Q: What surface of the target, a cupin 2 conserved barrel domain protein from Betaproteobacteria, does this antibody Fv cover?

A: A patch of loops and short stretches of strand, mixing lysines and glutamates with aromatic side chains. The structures are models, and every gain, loss or lack of change in binding is a computed judgment, not a measurement.

Q: The target is MTLLKFFLIAFVLVLPQHGHADDSRKHYYTDIPGIEANVLIKTTTSWNGAKLPSYGEGQPEITIIRYRFAPGASIPMHMHPVINAGVLLQGELHIFTKTGEKISLKAGEPLVELFKEWHYGSNPGVEPVDLIVVYAGTVGTPLTIREK
The starting Fv is VH: EVQLQESGPSLVKPSQTLSLTCSVTGDSVAENVWSWIRKFPGNKLEYMGYIRPDGDTYYHPSLKSRISITRDTSKNQHYLQLSSVTTEDTATYYCANLANGYWGEGTLVTVSA VL: DIVLTQSPATLSVTPGDSVSLSCRASQSVDSKLHWYQQKSHESPRLLIKYVDKLHSGIPSRFSGSGSGTDFTLSINSVETEDFGMYFCQQTSSDPLTFGGGTKLEIK

Backbone model:
Amino acid sequence: MTLLKFFLIAFVLVLPQHGHADDSRKHYYTDIPGIEANVLIKTTTSWNGAKLPSYGEGQPEITIIRYRFAPGASIPMHMHPVINAGVLLQGELHIFTKTGEKISLKAGEPLVELFKEWHYGSNPGVEPVDLIVVYAGTVGTPLTIREK
Amino acid sequence: EVQLQESGPSLVKPSQTLSLTCSVTGDSVAENVWSWIRKFPGNKLEYMGYIRPDGDTYYHPSLKSRISITRDTSKNQHYLQLSSVTTEDTATYYCANLANGYWGEGTLVTVSA
Amino acid sequence: DIVLTQSPATLSVTPGDSVSLSCRASQSVDSKLHWYQQKSHESPRLLIKYVDKLHSGIPSRFSGSGSGTDFTLSINSVETEDFGMYFCQQTSSDPLTFGGGTKLEIK
Repeated sequence: MTLLKFFLIAFVLVLPQHGHADDSRKHYYTDIPGIEANVLIKTTTSWNGAKLPSYGEGQPEITIIRYRFAPGASIPMHMHPVINAGVLLQGELHIFTKTGEKISLKAGEPLVELFKEWHYGSNPGVEPVDLIVVYAGTVGTPLTIREK
Repeated sequence: EVQLQESGPSLVKPSQTLSLTCSVTGDSVAENVWSWIRKFPGNKLEYMGYIRPDGDTYYHPSLKSRISITRDTSKNQHYLQLSSVTTEDTATYYCANLANGYWGEGTLVTVSA
Repeated sequence: DIVLTQSPATLSVTPGDSVSLSCRASQSVDSKLHWYQQKSHESPRLLIKYVDKLHSGIPSRFSGSGSGTDFTLSINSVETEDFGMYFCQQTSSDPLTFGGGTKLEIK
């Protein structure tokens, strides 16, 4: 294993491109002793692969909500007209699109939620779901639109 | 490998109930969304409805008074019932998992006196 | 209901030609537009999800583009196995709807 990596990389390393690889580390402060950073997600798409929109115009309005869902609780069919992302702190959360695309989140996992796409969620487990969601909205735009 | 297979009568008389079975292998009926779609003569596709993992259903509004989609998770099957059929219900009927692009082979159902 | 209008209704080509098939929506479907192929006596085959996301196992000669109301399926260098019906589908609004189809046939 080590031999293969050595053989592939050895002659590229001799070239003078070698201090600049760390510019990304300065963005995360991982060049500073005592600081750790772990990128949980970096994406241009929601979790199902649909492309996120451009950032809108108007006065930004950020809302951060901490949700708790009892075991067996369900969120009805809804959609978000704003970009939103979150991290699951506890439990297991299942999210489905209308066509049945599914994500199952476990504690510690990030979510880039669907934009203007109908979906519903449930807590299928025996623990409460504890979830933080950040909504990057615009003043006057609702965070959630429920299907009736 | 996921496979879907429709089964049921190929001929149904007007006013009767059309009943079809979708048998699924390689995936769980209990854990996914399962849809019914029909293709009319002339190649028009119509989405009919679905059943969710929690058992909730959606039905096309034009069919809502006479459609039922159900499942038996122990048999890994889901079902379509369409009551009070007319000759306009003559179509090829497909079961599908739209999320993953799995479709059954389809079954032609003719509604005729 | 969202109406998807596909054009042309029929497209006659020689293998090796490159073609584009149009799908127009009666209102915005954002990026929730998908493409299917259906050959004679076969079930529909998913080609592309969300405008441009090629489904697993689909040849790279298929591609999609567009947004909002206007969408295109492109086939670069048509092969003999590509002849058949092509449908667009939207999942933006209930009821889910399909286009009327484009028949791709040999010239």

Numbering runs sequentially along each chain, and each mutant is compared with the working design, the best so far. Rate VL K49F: is it predicted to help, hurt or be neutral?

A: It is predicted to hurt. VL Lys49, a framework residue, forms a salt bridge with target Glu101. Phenylalanine cannot pair with that charge, which may be why the mutant has no reliable docked position. Lysine stays.

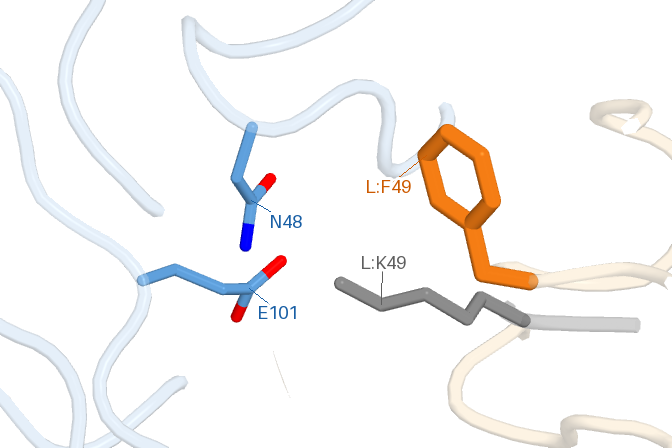
VL K49F beside target Asn48 and Glu101, with the old side chain gray, the new one orange and target residues blue. Throughout, dashed lines are the polar contacts of just the one model drawn; the text goes by what most predictions agree on, which may be fewer bonds.

Q: What is the expected affinity change for VL D52Y?

A: A predicted increase. In CDR-L2, Asp52 has no lasting contact with the target, whereas tyrosine rests against target Lys51, plausibly using its ring to cover the lysine's hydrocarbon stem. This becomes the working design.

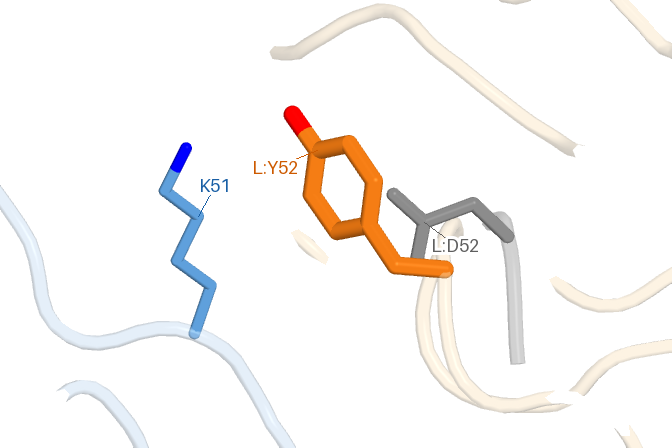
VL D52Y beside target Lys51.

Q: How would binding shift with VL Y50L and S92V together?

A: It is predicted to stay about level. Leu50 still lies against target Asn48, Gly49 and Ala50 but lacks the tyrosine's hydrogen bonds to Asn48, Glu101 and Glu117. In CDR-L3, Val92 makes a backbone hydrogen bond to target Trp118, which serine only grazes. Gains and losses may cancel, and neither substitution is kept.

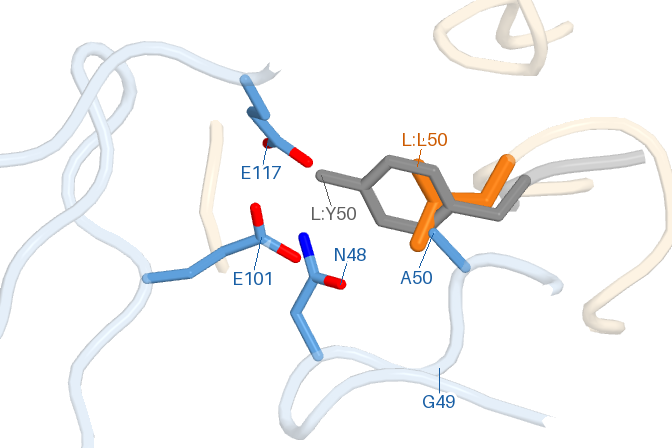
VL Y50L beside target Asn48, Gly49, Ala50, Glu101 and Glu117.

Q: Rate VH V33T: helpful, harmful or neutral?

A: Helpful, by prediction, so it is kept. In CDR-H1, valine touches target Thr99 and Gly100, while the similarly sized threonine touches only Thr99. The contacts do not explain the gain.

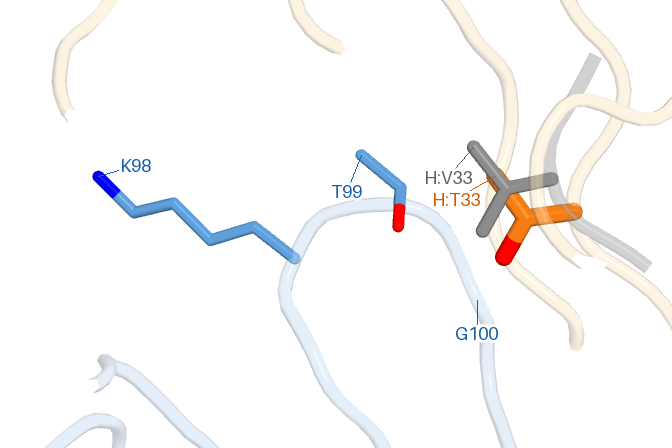
VH V33T beside target Lys98, Thr99 and Gly100.

Q: What affinity change is expected for VH R52P?

A: A large predicted decrease. Arg52 in CDR-H2 leans on target Tyr120, and the proline mutant cannot be placed with confidence. Proline lacks arginine's reach and may also distort the loop. Arginine stays.

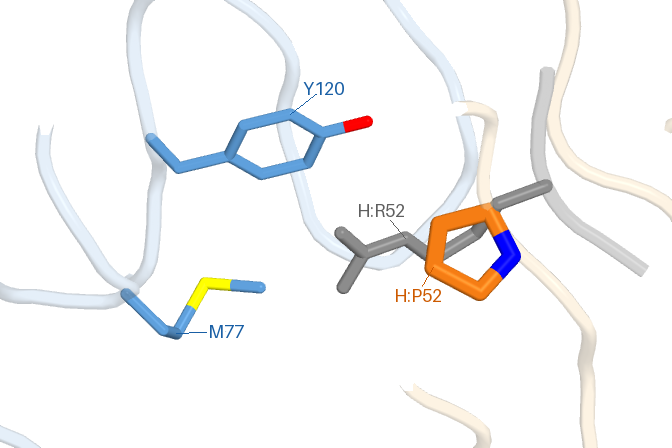
VH R52P beside target Met77 and Tyr120.

Q: How would binding respond to VH P53R with VL Y50Q?

A: It would likely weaken sharply, and the model finds no dependable binding arrangement. The pair replaces both the proline against target Phe96 and the tyrosine hydrogen-bonded to target Asn48, Glu101 and Glu117. Either could be responsible, and both are discarded.

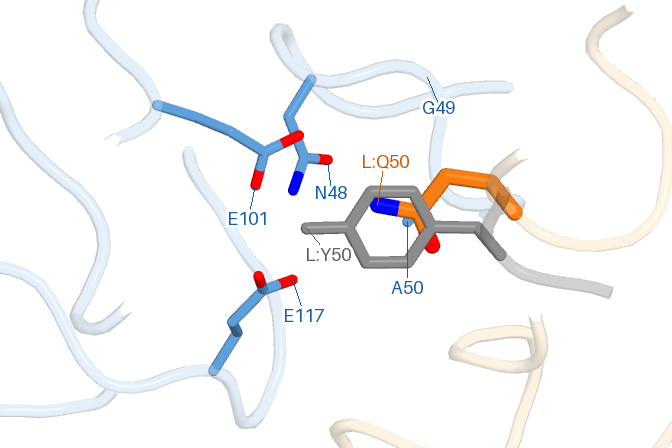
VL Y50Q beside target Asn48, Gly49, Ala50, Glu101 and Glu117.

Q: Rate VH V29I with VL Y52D.

A: The pair is predicted to hurt and is dropped. Neither residue at VH 29 holds a contact with the target. VL Asp52 now forms a salt bridge with target Lys51, but judging from the earlier single substitution, the tyrosine's packing seems worth more.

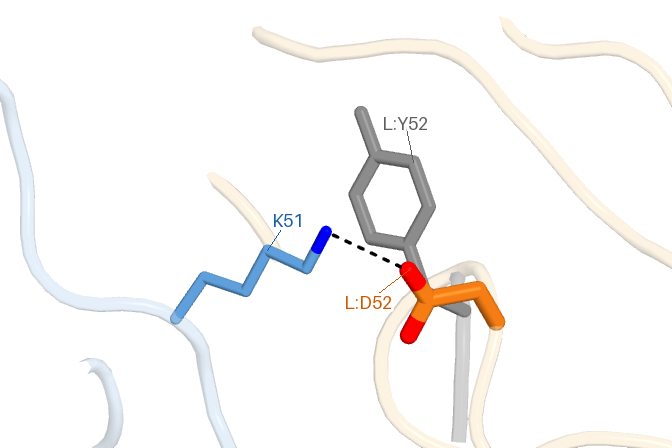
VL Y52D beside target Lys51.

Q: What is the expected affinity change for VL K32Y with Y52D?

A: A predicted decrease. In CDR-L1, Lys32 hydrogen-bonds to the backbone of target Lys116 and touches Glu117. Tyr32 bonds to the Phe115 backbone instead and contacts Ala50, Lys116 and Glu117. VL Asp52 again trades packing on target Lys51 for a salt bridge, so Tyr32 cannot be judged separately. Neither is kept.

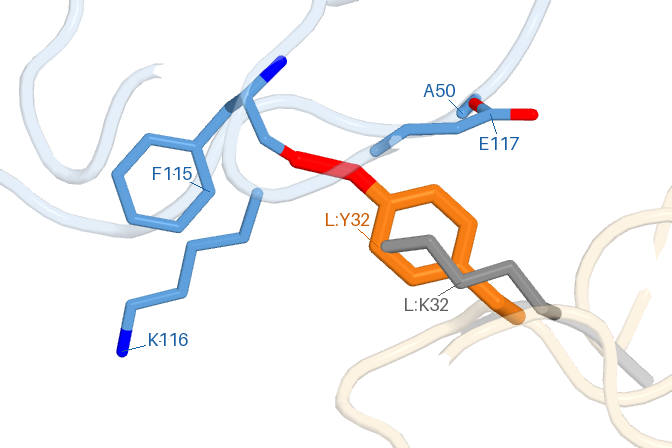
VL K32Y beside target Ala50, Phe115, Lys116 and Glu117.

Q: How would binding shift with VH T33V, VH P53V and VL K53T?

A: It is predicted to weaken greatly. VH Val33 regains target Gly100, VH Val53 touches target Phe96 as proline does, and VL Thr53 hydrogen-bonds to the target's Gly49 backbone, which lysine only brushes. These contacts do not account for the drop, though it includes undoing the favorable V33T. The working design stands.

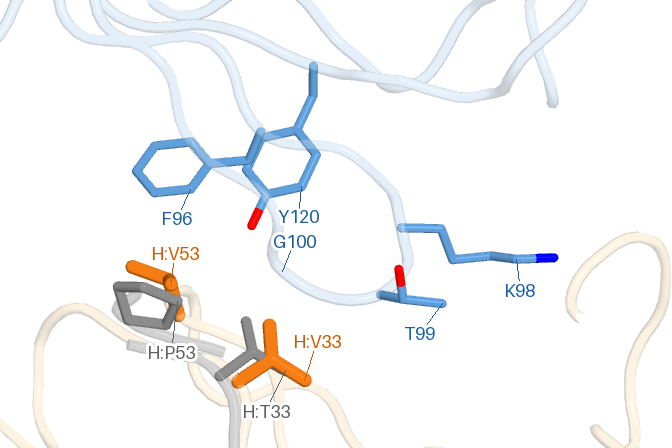
VH T33V and P53V beside target Phe96, Lys98, Thr99, Gly100 and Tyr120.

Q: Rate VL D30E with K32H.

A: The pair is predicted to help and is carried forward. Asp30 scarcely reaches target Lys116, while the longer glutamate lies against it and forms a salt bridge. His32 keeps the backbone hydrogen bond and the Glu117 contact, and adds packing on Lys116. Together they seem to fit this loop more closely.

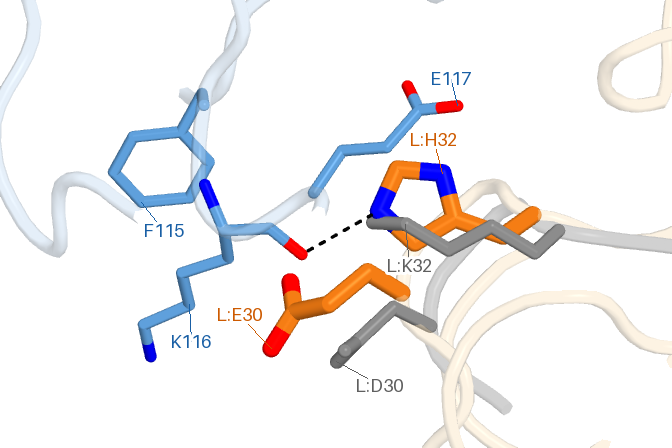
VL D30E and K32H beside target Phe115, Lys116 and Glu117.

Q: What affinity change is expected for VL D94Y?

A: A large predicted decrease, so aspartate stays. Asp94 in CDR-L3 sits near the like-charged target Glu147 but forms a salt bridge with Lys98. Tyrosine retains only the packing on Lys98. VH Leu98 also loses target Thr99, and VL Ser92 its backbone bond to target Trp118. In this setting, the ring apparently does not repay those losses.

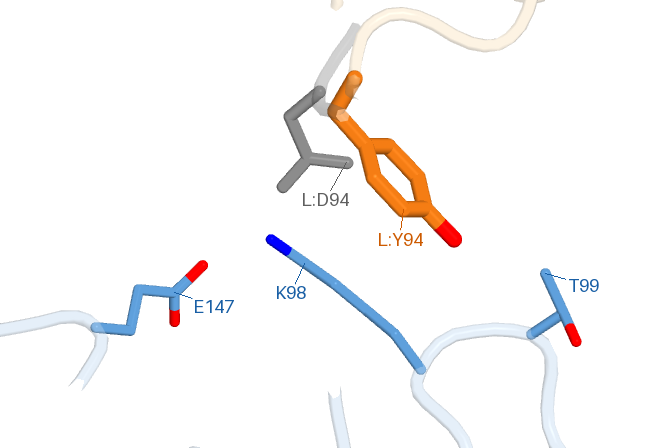
VL D94Y beside target Lys98, Thr99 and Glu147.

Q: How would binding shift with VL V51A and P95V?

A: It is predicted to strengthen, and both are kept. Neither position steadily touches the target before or after, so the effect is presumably indirect. VL Glu30 gains contact with target Phe115, VL Lys53 bonds to the target's Asn48 backbone, and VL Asp94 exchanges packing on target Lys98 for a backbone hydrogen bond.

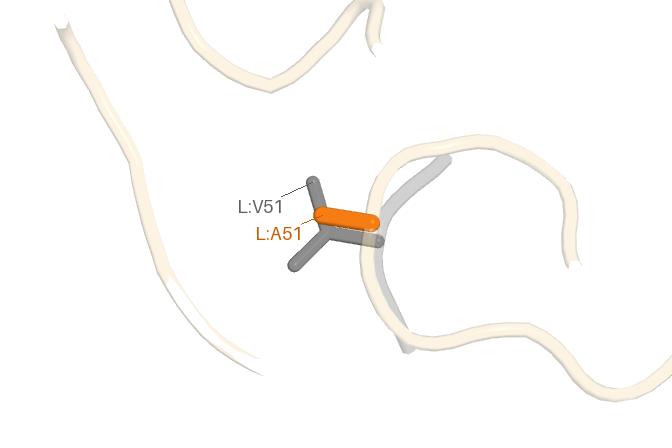
VL V51A, with no target residue close enough to be drawn.

Q: Rate VL K53S.

A: It is predicted to hurt. In CDR-L2, Lys53 reaches the backbone of target Asn48 with a hydrogen bond. Serine, probably too short for that, merely skims Gly49. Lysine stays.

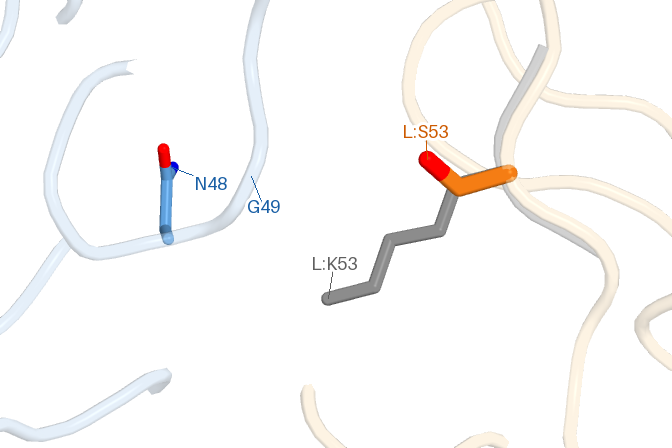
VL K53S beside target Asn48 and Gly49.

Q: What is the expected affinity change for VH T33D, VH L98A and VL S93G?

A: A large predicted decrease. VH Asp33 leaves target Thr99 to touch Gly100 and hydrogen-bond to Tyr120. In CDR-H3, Ala98 almost loses the leucine's contact with Thr99. VL Gly93 gains a backbone bond to target Trp118, which serine hardly meets. Poorer coverage of Thr99 may outweigh the new bonds, but no substitution is isolated, and none is kept.

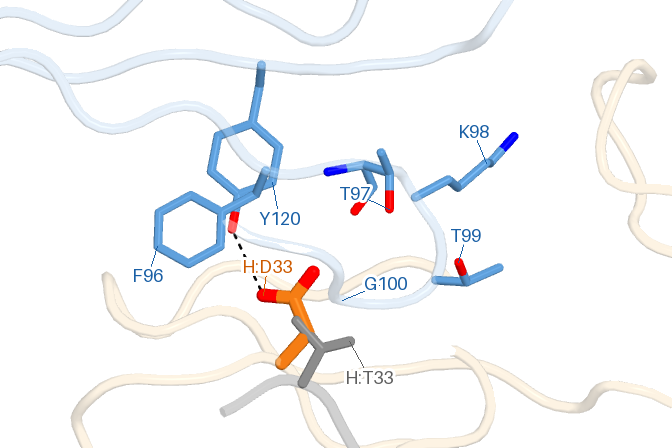
VH T33D beside target Phe96, Thr97, Lys98, Thr99, Gly100 and Tyr120.

Q: How would binding shift with VH D56I, VL T91I and VL D94Y?

A: It is predicted to strengthen, and all are kept. VH 56 has no stable target contact either way. VL Ile91 settles against target Glu117, which threonine only grazes. VL Tyr94 keeps the backbone bond to target Lys98 and the Trp118 contact, adds packing on Lys98 and Glu147, and replaces the charge repulsion with a hydrogen bond to Glu147. Unlike in the earlier D94Y mutant, the aspartate has no salt bridge to lose, and Val95 sits next door. Context may explain the contrast, though the credit cannot be divided.

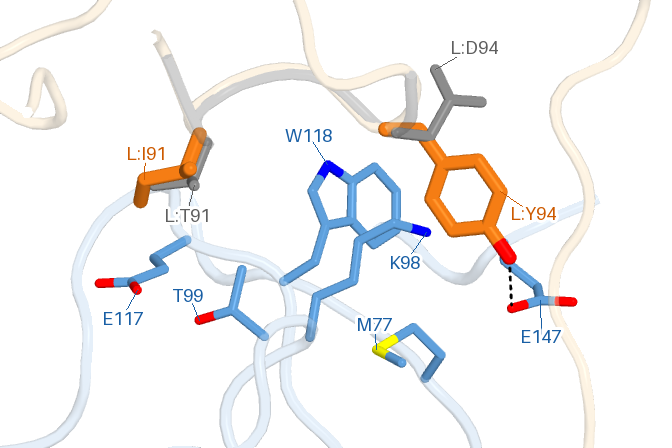
VL D94Y and T91I beside target Met77, Lys98, Thr99, Glu117, Trp118 and Glu147.

Q: Which design is best overall?

A: That last mutant, predicted to bind far better than the start, with a confidently modelled interface. It carries VH V33T and D56I, and VL D30E, K32H, V51A, D52Y, T91I, D94Y and P95V.

Its sequence is VH: EVQLQESGPSLVKPSQTLSLTCSVTGDSVAENTWSWIRKFPGNKLEYMGYIRPDGITYYHPSLKSRISITRDTSKNQHYLQLSSVTTEDTATYYCANLANGYWGEGTLVTVSA VL: DIVLTQSPATLSVTPGDSVSLSCRASQSVESHLHWYQQKSHESPRLLIKYAYKLHSGIPSRFSGSGSGTDFTLSINSVETEDFGMYFCQQISSYVLTFGGGTKLEIK

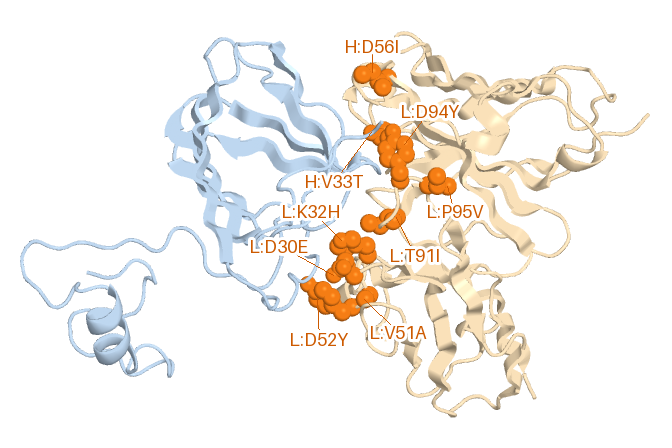
The final complex, with the target pale blue, the binder pale orange and side chains that differ from the start as orange spheres.

Q: What does this target want from a binder?

A: The predictions favor a positive charge at VL 49 for target Glu101, an aromatic ring at VL 52 for target Lys51, and a long hydrogen-bond donor at VL 53 for the target's Asn48 backbone. VL Tyr50 bonds to target Asn48, Glu101 and Glu117, although leucine is tolerated alongside VL Val92. VL Glu30 and His32 together suit the target loop from Phe115 to Glu117.

In VH, they favor the small polar Thr33 and hydrophobic Leu98 against target Thr99, with the Ala99 backbone bonded to that same residue and Arg52 against target Tyr120.

They argue against phenylalanine at VL 49, aspartate at VL 52, serine at VL 53 and proline at VH 52. Tyrosine at VL 94, spanning target Lys98, Trp118 and Glu147, is favored only in the final combination, which includes VL Ile91 and Val95. Alone, where it displaces a salt bridge, it is a substitution to avoid.